Scientist: The target is a bacterial ABM domain-containing protein: MPITRFIYITIDPADVDKAVDIWKKECGPLMIQQKGCISERLLRSRDAHEFISCSEWDSEADIEMYAHSDAHAEIVRHTRRLKGAKAEVKLYEAVT

The starting nanobody, numbered sequentially along its chain, is: EVQLVESGGGLVQAGGSLRLSCVASGIDISRHRMAWYRQPPGNERDWVATIKGTTTYYADSVKGRFTVSRDNAKNTLYLQMNSLEPEDTATYYCWDDDKFIWGQGTLVTVSS

In silico complex, binder last:
């Protein structure tokens, strides 16, 4: 069952360009290479200082394998560069 | 405000045991994906263990020796470390994967 994973991210406005750069150069490329990752996008809110990391996965099992991978650990390490970042992770399955 | 505070680190001889604690305040971690990471001297932070609900996951290097657990009444995450080796020497960090929050770390030194 395909799963869509959203990470709702709020960051300091001063760090917006830095966050985009880290994601484009470091995080996104690692995520898309993981087993079961179908797609990955970073979305910026037009109205607020928030982002959504939106990824699609073949299964929740693949997300769990990724969550324990070296790649995920590397992505997590980059969060130290984004002071005050807050997140909320939610999983969805398509009903249509 | 929201904090994760680790404790329980120290100096221990190889073969010994330690129990680390991570006390959360300002958030309820009972349903979050919580993890332990460690940073050996001069190296990057490596994933150690994760707990989500009642399910636990371990890095190969610690499997069978370390146990992650949670006490929801105390809003506290634990790492029981047994059969410690010098290679386990590191600063250990608590991580909330749902909220992107790091603790400040607690140092574990394993002497031979």
């Amino acid at each position: 069952m395909p799963i869509t994973r959203f990470i709702y991210i709020t960051i300091d406005p001063a760090d917006v360009d830095k966050a985009v750069d880290i994601w484009k150069k470091e995080c996104g490329p690692l995520m898309i290479q993981q087993k079961g990752c179908i797609s990955e996008r970073l979305l910026r809110s037009r109205d607020a200082h928030e982002f959504i990391s939106c990824s699609e996965w073949d299964s929740e099992a693949d997300i769990e394998m990724y969550a324990h991978s070296d790649a995920h650990a590397e992505i997590v390490r980059h969060t130290r560069r984004l002071k005050g970042a807050k997140a909320e992770v939610k999983l969805y399955e398509a009903v249509t | 405000e929201v904090q994760l505070v680790e404790s329980g680190g120290g100096l221990v001889q190889a073969g010994g045991s330690l129990r680390l604690s991570c006390v959360a305040s300002g958030i309820d971690i009972s349903r979050h994906r919580m993890a332990w990471y460690r940073q050996p001297p001069g190296n990057e932070r490596d994933w150690v263990a994760t707990i989500k609900g009642t399910t636990t996951y371990y890095a190969d290097s610690v499997k069978g020796r370390f146990t992650v657990s949670r006490d929801n009444a105390k809003n506290t995450l634990y790492l029981q470390m047994n059969s410690l080796e010098p290679e386990d020497t590191a600063t250990y960090y608590c991580w909330d994967d749902d909220k992107f929050i790091w603790g400040q770390g607690t140092l574990v030194t394993v002497s031979s």

Colleague: The structures and binding effects here are all computed, and only experiments could confirm them.

Scientist: Does binding rise after changing the binder's D to Y at position 97?

Colleague: No, it is predicted to fall sharply. In the parent, our best design so far, this CDR3 aspartate only grazes target H72, V76 and V89. The variant has no reliable placement on the target. A bulky ring may not fit there, though such light contacts say little.

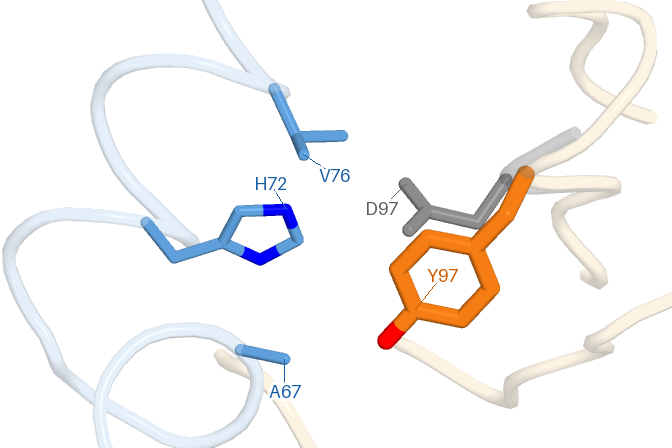
D to Y at position 97 near target A67, H72 and V76, with the variant overlaid on the parent's pose, the old side chain gray, the new one orange and target residues blue. The close-ups each come from a single predicted structure, whose polar contacts are dashed; the description keeps to bonds found in a majority of the models.

Scientist: Where does R to Y at position 33 land relative to the parent?

Colleague: Far below it, by prediction. R33, in CDR1, forms a salt bridge with target E64 and rests against A67 on a helix. With tyrosine, the binding mode becomes uncertain. This parent may depend on that charge pair.

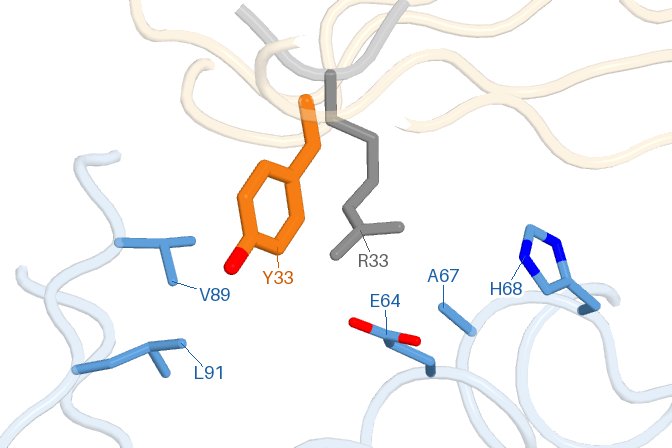
R to Y at position 33, with target E64, A67, H68, V89 and L91.

Scientist: What is the net effect of Y to F at position 57?

Colleague: A predicted loss. Y57, in CDR2, hydrogen-bonds to target E64 and lies against H68. Phenylalanine keeps the ring but lacks the hydroxyl, and no dependable complex emerges. That suggests the polar group matters here.

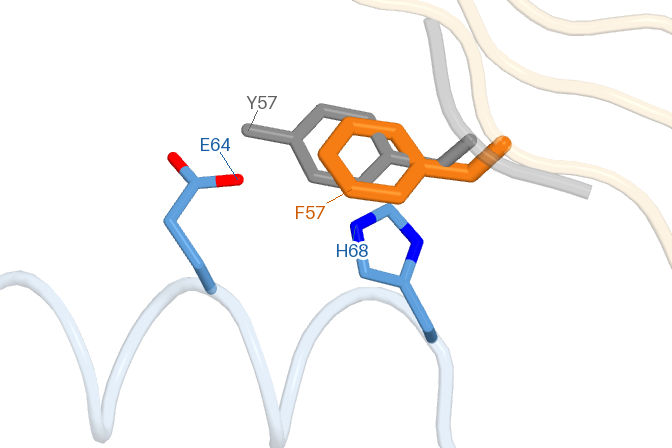
Y to F at position 57, with target E64 and H68.

Scientist: Would K to L at position 52 be worth keeping?

Colleague: No, predicted binding declines steeply. K52, in CDR2, makes a salt bridge with target E60, and the leucine variant finds no convincing fit. A hydrocarbon side chain is probably a poor neighbor for this acidic patch.

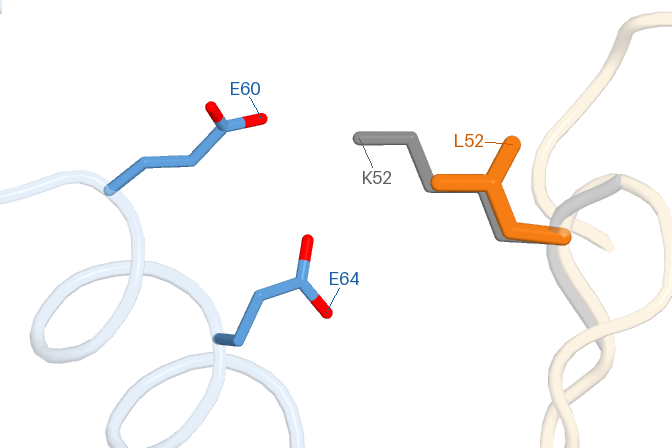
K to L at position 52, overlaid on the parent's pose, with target E60 and E64.

Scientist: Does binding rise after D to L at position 98?

Colleague: No, it is expected to drop heavily. D98, in CDR3, merely brushes the target strand at A87, E88 and V89. The leucine variant cannot be placed reliably, and those faint contacts don't explain why.

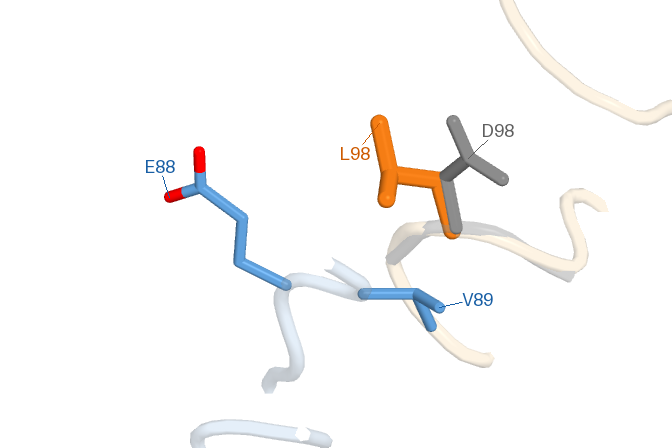
D to L at position 98, overlaid on the parent's pose, with target E88 and V89.

Scientist: Where does a variant with both K to H at position 52 and F to W at position 100 land?

Colleague: Above the parent in predicted binding, so both changes carry forward. H52 gives up the salt bridge and only skims target E60. In CDR3, F100 sat against target I7, T79 and A87. W100 keeps those, reaches W23, H72, V76 and V89, and adds a hydrogen bond to R80 that involves the backbone.

The binder also shifts, separating its framework Y37 from target A73 and V76, and its E44 from close contact with target R77. The larger ring plausibly fills the largely hydrophobic space between helix and strands better, but neither change can be credited alone.

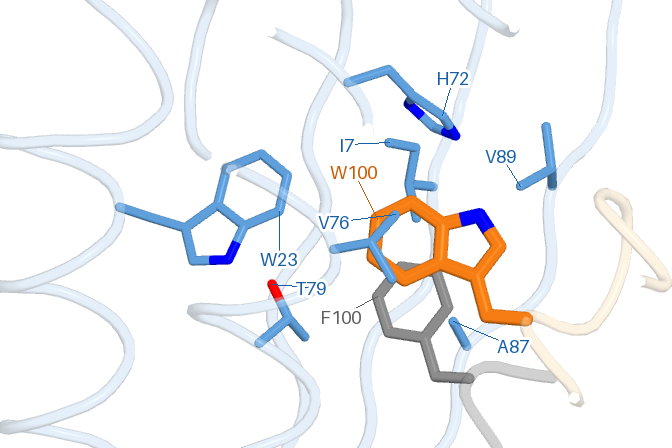
F to W at position 100, with target I7, W23, H72, V76, T79, A87 and V89.

Scientist: What is the net effect of D to L at position 97?

Colleague: A large predicted loss. In the new parent, D97 hydrogen-bonds to target H72. Leucine cannot do that, and its placement is unresolved. A small polar group seems better suited here.

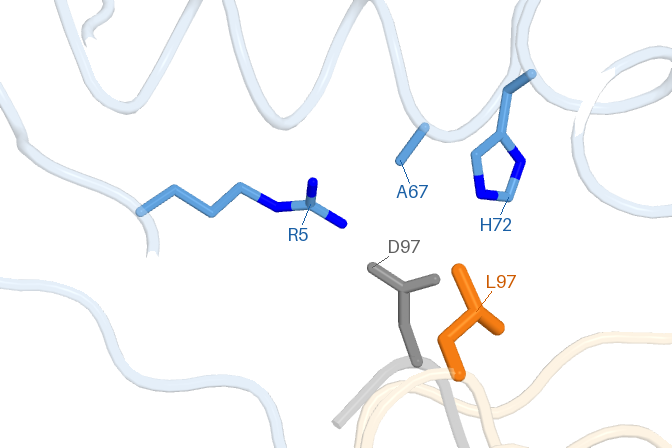
D to L at position 97, with target R5, A67 and H72.

Scientist: Would Y to Q at position 57 be worth keeping?

Colleague: Not especially; predicted binding barely changes, so tyrosine stays. Here Y57 leans on target E64 and H68, whereas Q57 touches and hydrogen-bonds to H68. As the binder moves, its R33 gains contact with target A67, Y37 with V76, and R45 a backbone hydrogen bond to R77. However, W100 loses target V76, V89 and its bond to R80. These trades may cancel. Considering the phenylalanine variant too, hydrogen bonding may count for more than the ring.

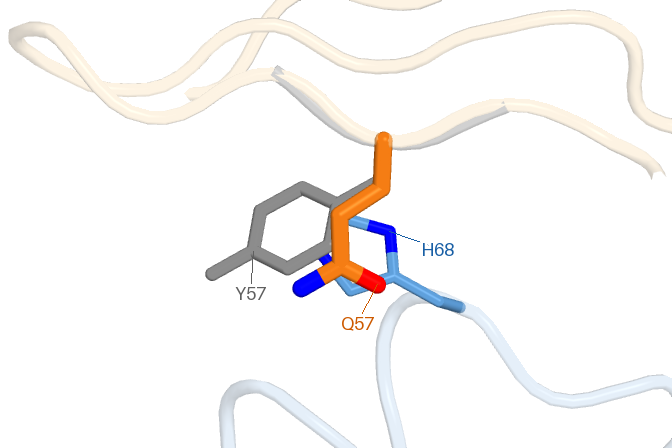
Y to Q at position 57, with the old binder overlaid on the new pose beside target H68.

Scientist: Does binding rise after D to F at position 98?

Colleague: No, the prediction is a steep fall. D98 now shares a backbone-to-backbone hydrogen bond with target V89, while the phenylalanine variant has no trustworthy fit. It retains those backbone atoms, so perhaps a bulky hydrophobic side chain disturbs the loop's shape.

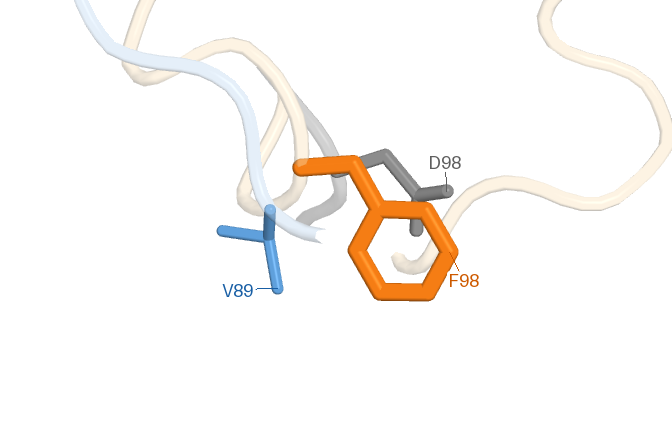
D to F at position 98, with target V89.

Scientist: Where does K to Q at position 99 land?

Colleague: Far below the parent, as modelled. K99, in CDR3, forms a salt bridge with target E88. Glutamine is polar but neutral, and leaves the binding mode unclear. The positive charge probably helps hold the loop against the strand.

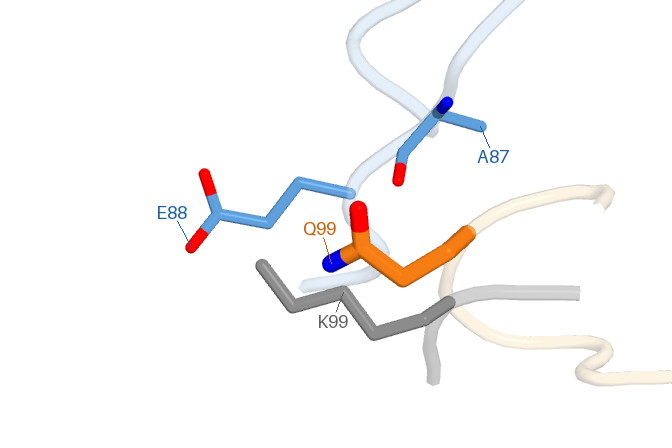
K to Q at position 99, with target A87 and E88.

Scientist: What is the net effect of D to H at position 97 together with W to Y at position 100?

Colleague: A large computed loss, with no credible complex. The variant replaces both the aspartate bonded to target H72 and the tryptophan nestled among target residues such as I7, W23 and V76. Histidine may crowd its site, or tyrosine may fill the space less well; we cannot separate the two.

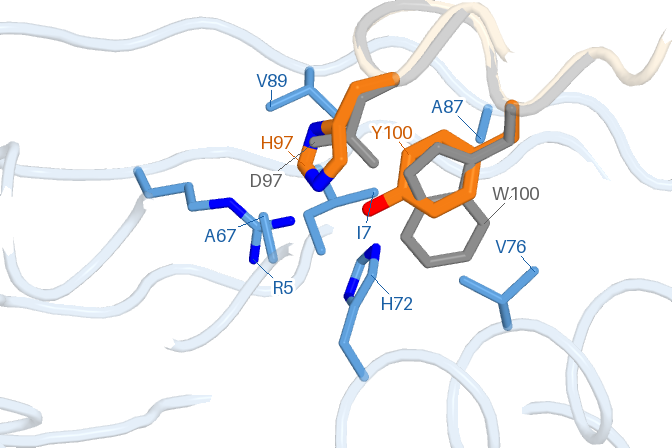
W to Y at position 100 and D to H at position 97, overlaid on the parent's pose, with target R5, I7, A67, H72, V76, A87 and V89.

Scientist: Would D to Y at position 97 be worth keeping in this parent?

Colleague: No, predicted binding again declines sharply. It removes the aspartate that bonds to target H72, and no reliable arrangement results. Tyrosine can hydrogen-bond too, so its size or lack of charge is the likelier problem.

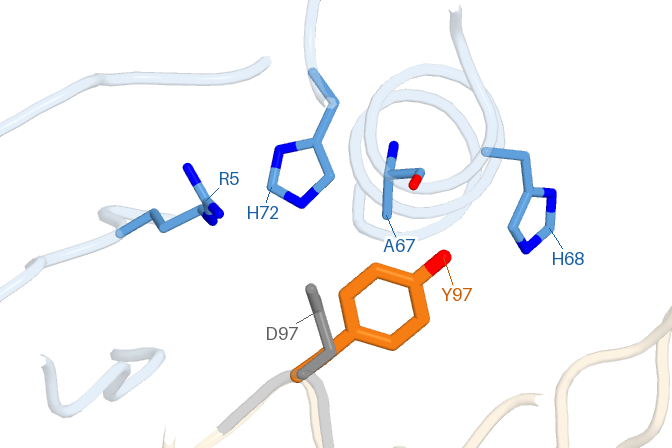
D to Y at position 97, overlaid on the parent's pose, with target R5, A67, H68 and H72.

Scientist: Does binding rise after D to N at position 98?

Colleague: Yes, it is predicted to rise, and this becomes the parent. N98 keeps the backbone pairing with target V89 and adds a side-chain hydrogen bond to that residue's backbone. Asparagine is about aspartate's size but can donate a hydrogen bond, which may explain why it suits an exposed strand edge where leucine and phenylalanine did not.

Elsewhere, binder R33 gains contact with target A67 and T50 bonds to E64, while binder Y57 leaves target H68 and D97 loses its bond to H72.

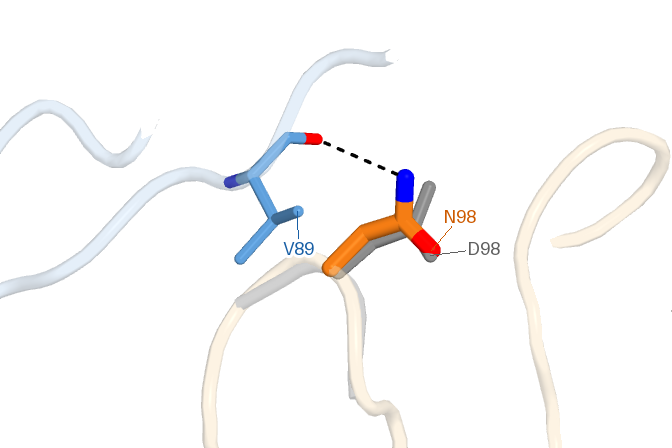
D to N at position 98, with target V89.

Scientist: Where does W to M at position 100 land?

Colleague: Far below the parent in the predictions. W100 contacts target I7, W23, V76, T79, A87 and V89 and bonds to R80, whereas the methionine variant has no dependable placement. Being hydrophobic is apparently insufficient; a broad, rigid ring probably fills this space better than a flexible chain.

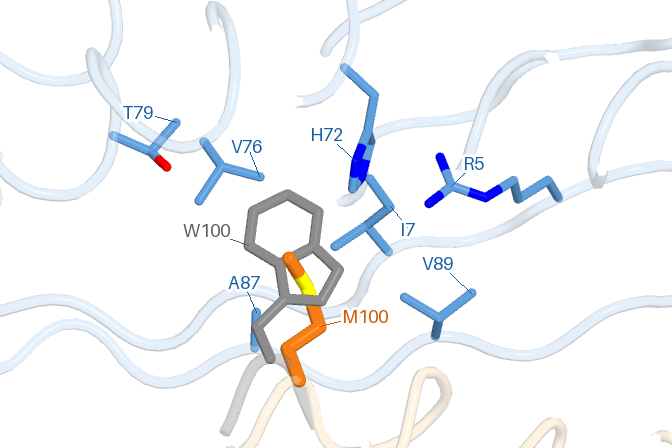
W to M at position 100, with target R5, I7, H72, V76, T79, A87 and V89.

Scientist: What is the net effect of R to M at position 33 with D to G at position 97?

Colleague: A large predicted loss. M33 still meets target A67 but cannot form the salt bridge to E64. D97 lightly touched target R5, A67, H72 and V89; glycine grazes only V89. The binder shifts, bringing its Y37 against target V76, E44 against R77, and R45 near the like-charged R80. Its T50 loses target E64, and H52 loses a hydrogen bond to E60. Fewer polar contacts or a floppier CDR3 could be responsible, so neither change takes the blame alone.

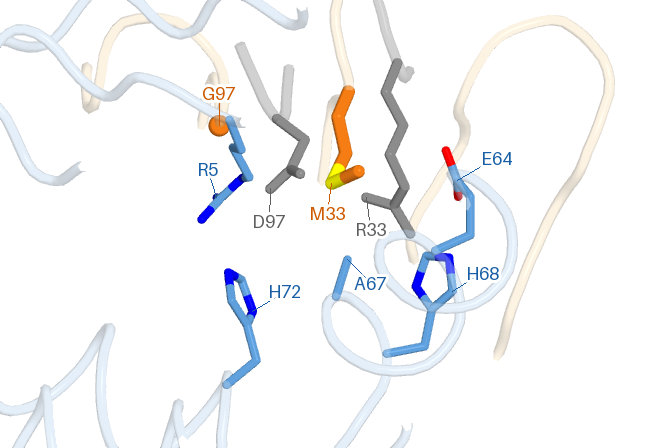
R to M at position 33 and D to G at position 97, with target R5, E64, A67, H68 and H72.

Scientist: Would R to Y at position 33 be worth keeping in this parent?

Colleague: Yes, predicted binding improves, and it carries forward. Y33 swaps the salt bridge for a hydrogen bond to target E64 and lies against both E64 and A67. The binder shifts: Y37 meets target V76, and R45 gains a backbone hydrogen bond to R77, though it nears the like-charged R80. Binder T50 loses target E64, and H52 its bond to E60.

The same change fared very badly in the starting design. The intervening changes at 52, 98 and 100 may anchor the binder well enough that it no longer needs the charge pair.

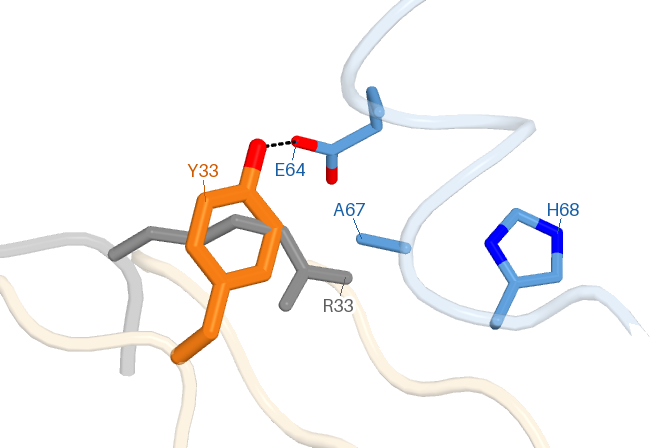
R to Y at position 33, with target E64, A67 and H68.

Scientist: Does binding rise after T to S at position 55?

Colleague: Yes, it rises in the prediction, and serine is kept. This CDR2 residue loses a methyl group but only skims target E64 either way, so its contacts don't explain the gain.

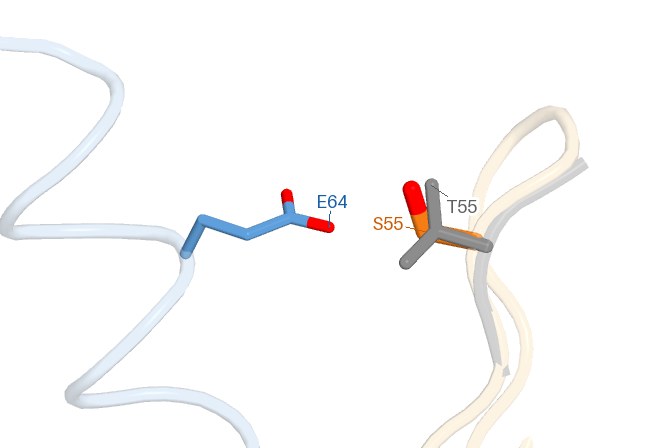
T to S at position 55, with target E64.

Scientist: Which design is best overall?

Colleague: That variant, which is predicted to bind far better than the start, with a confidently modelled interface. It carries Y33, H52, S55, N98 and W100: EVQLVESGGGLVQAGGSLRLSCVASGIDISRHYMAWYRQPPGNERDWVATIHGTSTYYADSVKGRFTVSRDNAKNTLYLQMNSLEPEDTATYYCWDDNKWIWGQGTLVTVSS

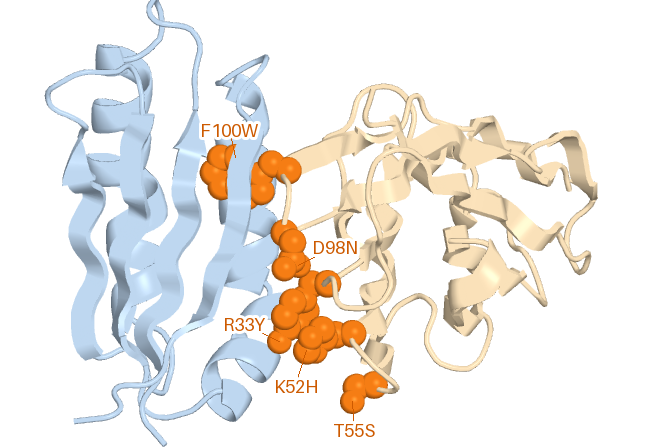
The whole final complex, with the target pale blue, the binder pale orange and side chains that differ from the start as orange spheres.

Scientist: What does this target want from a binder?

Colleague: The predictions favor a large aromatic anchor at binder position 100, where tryptophan finally rests against target I7, I9, T79, A85 and A87. Beside it, they favor small polar residues and a positive charge: D97 bonds to target H72, N98 pairs with the V89 backbone, and K99 pairs with the A87 backbone and forms a salt bridge with E88.

Around target E64 they favor hydrogen-bond donors, supplied by binder Y33, H52 and Y57, although Y33 helped only after other changes. Binder Y37, W95 and W102 cover target V76, W47 meets H68, and E44 and R45 meet R77. Those positions were never varied, so their preferences are unknown.

The predictions argue against bulky or hydrophobic replacements at 97 and 98, neutralizing 99, a flexible chain at 100, and purely hydrophobic side chains at 52 and 57.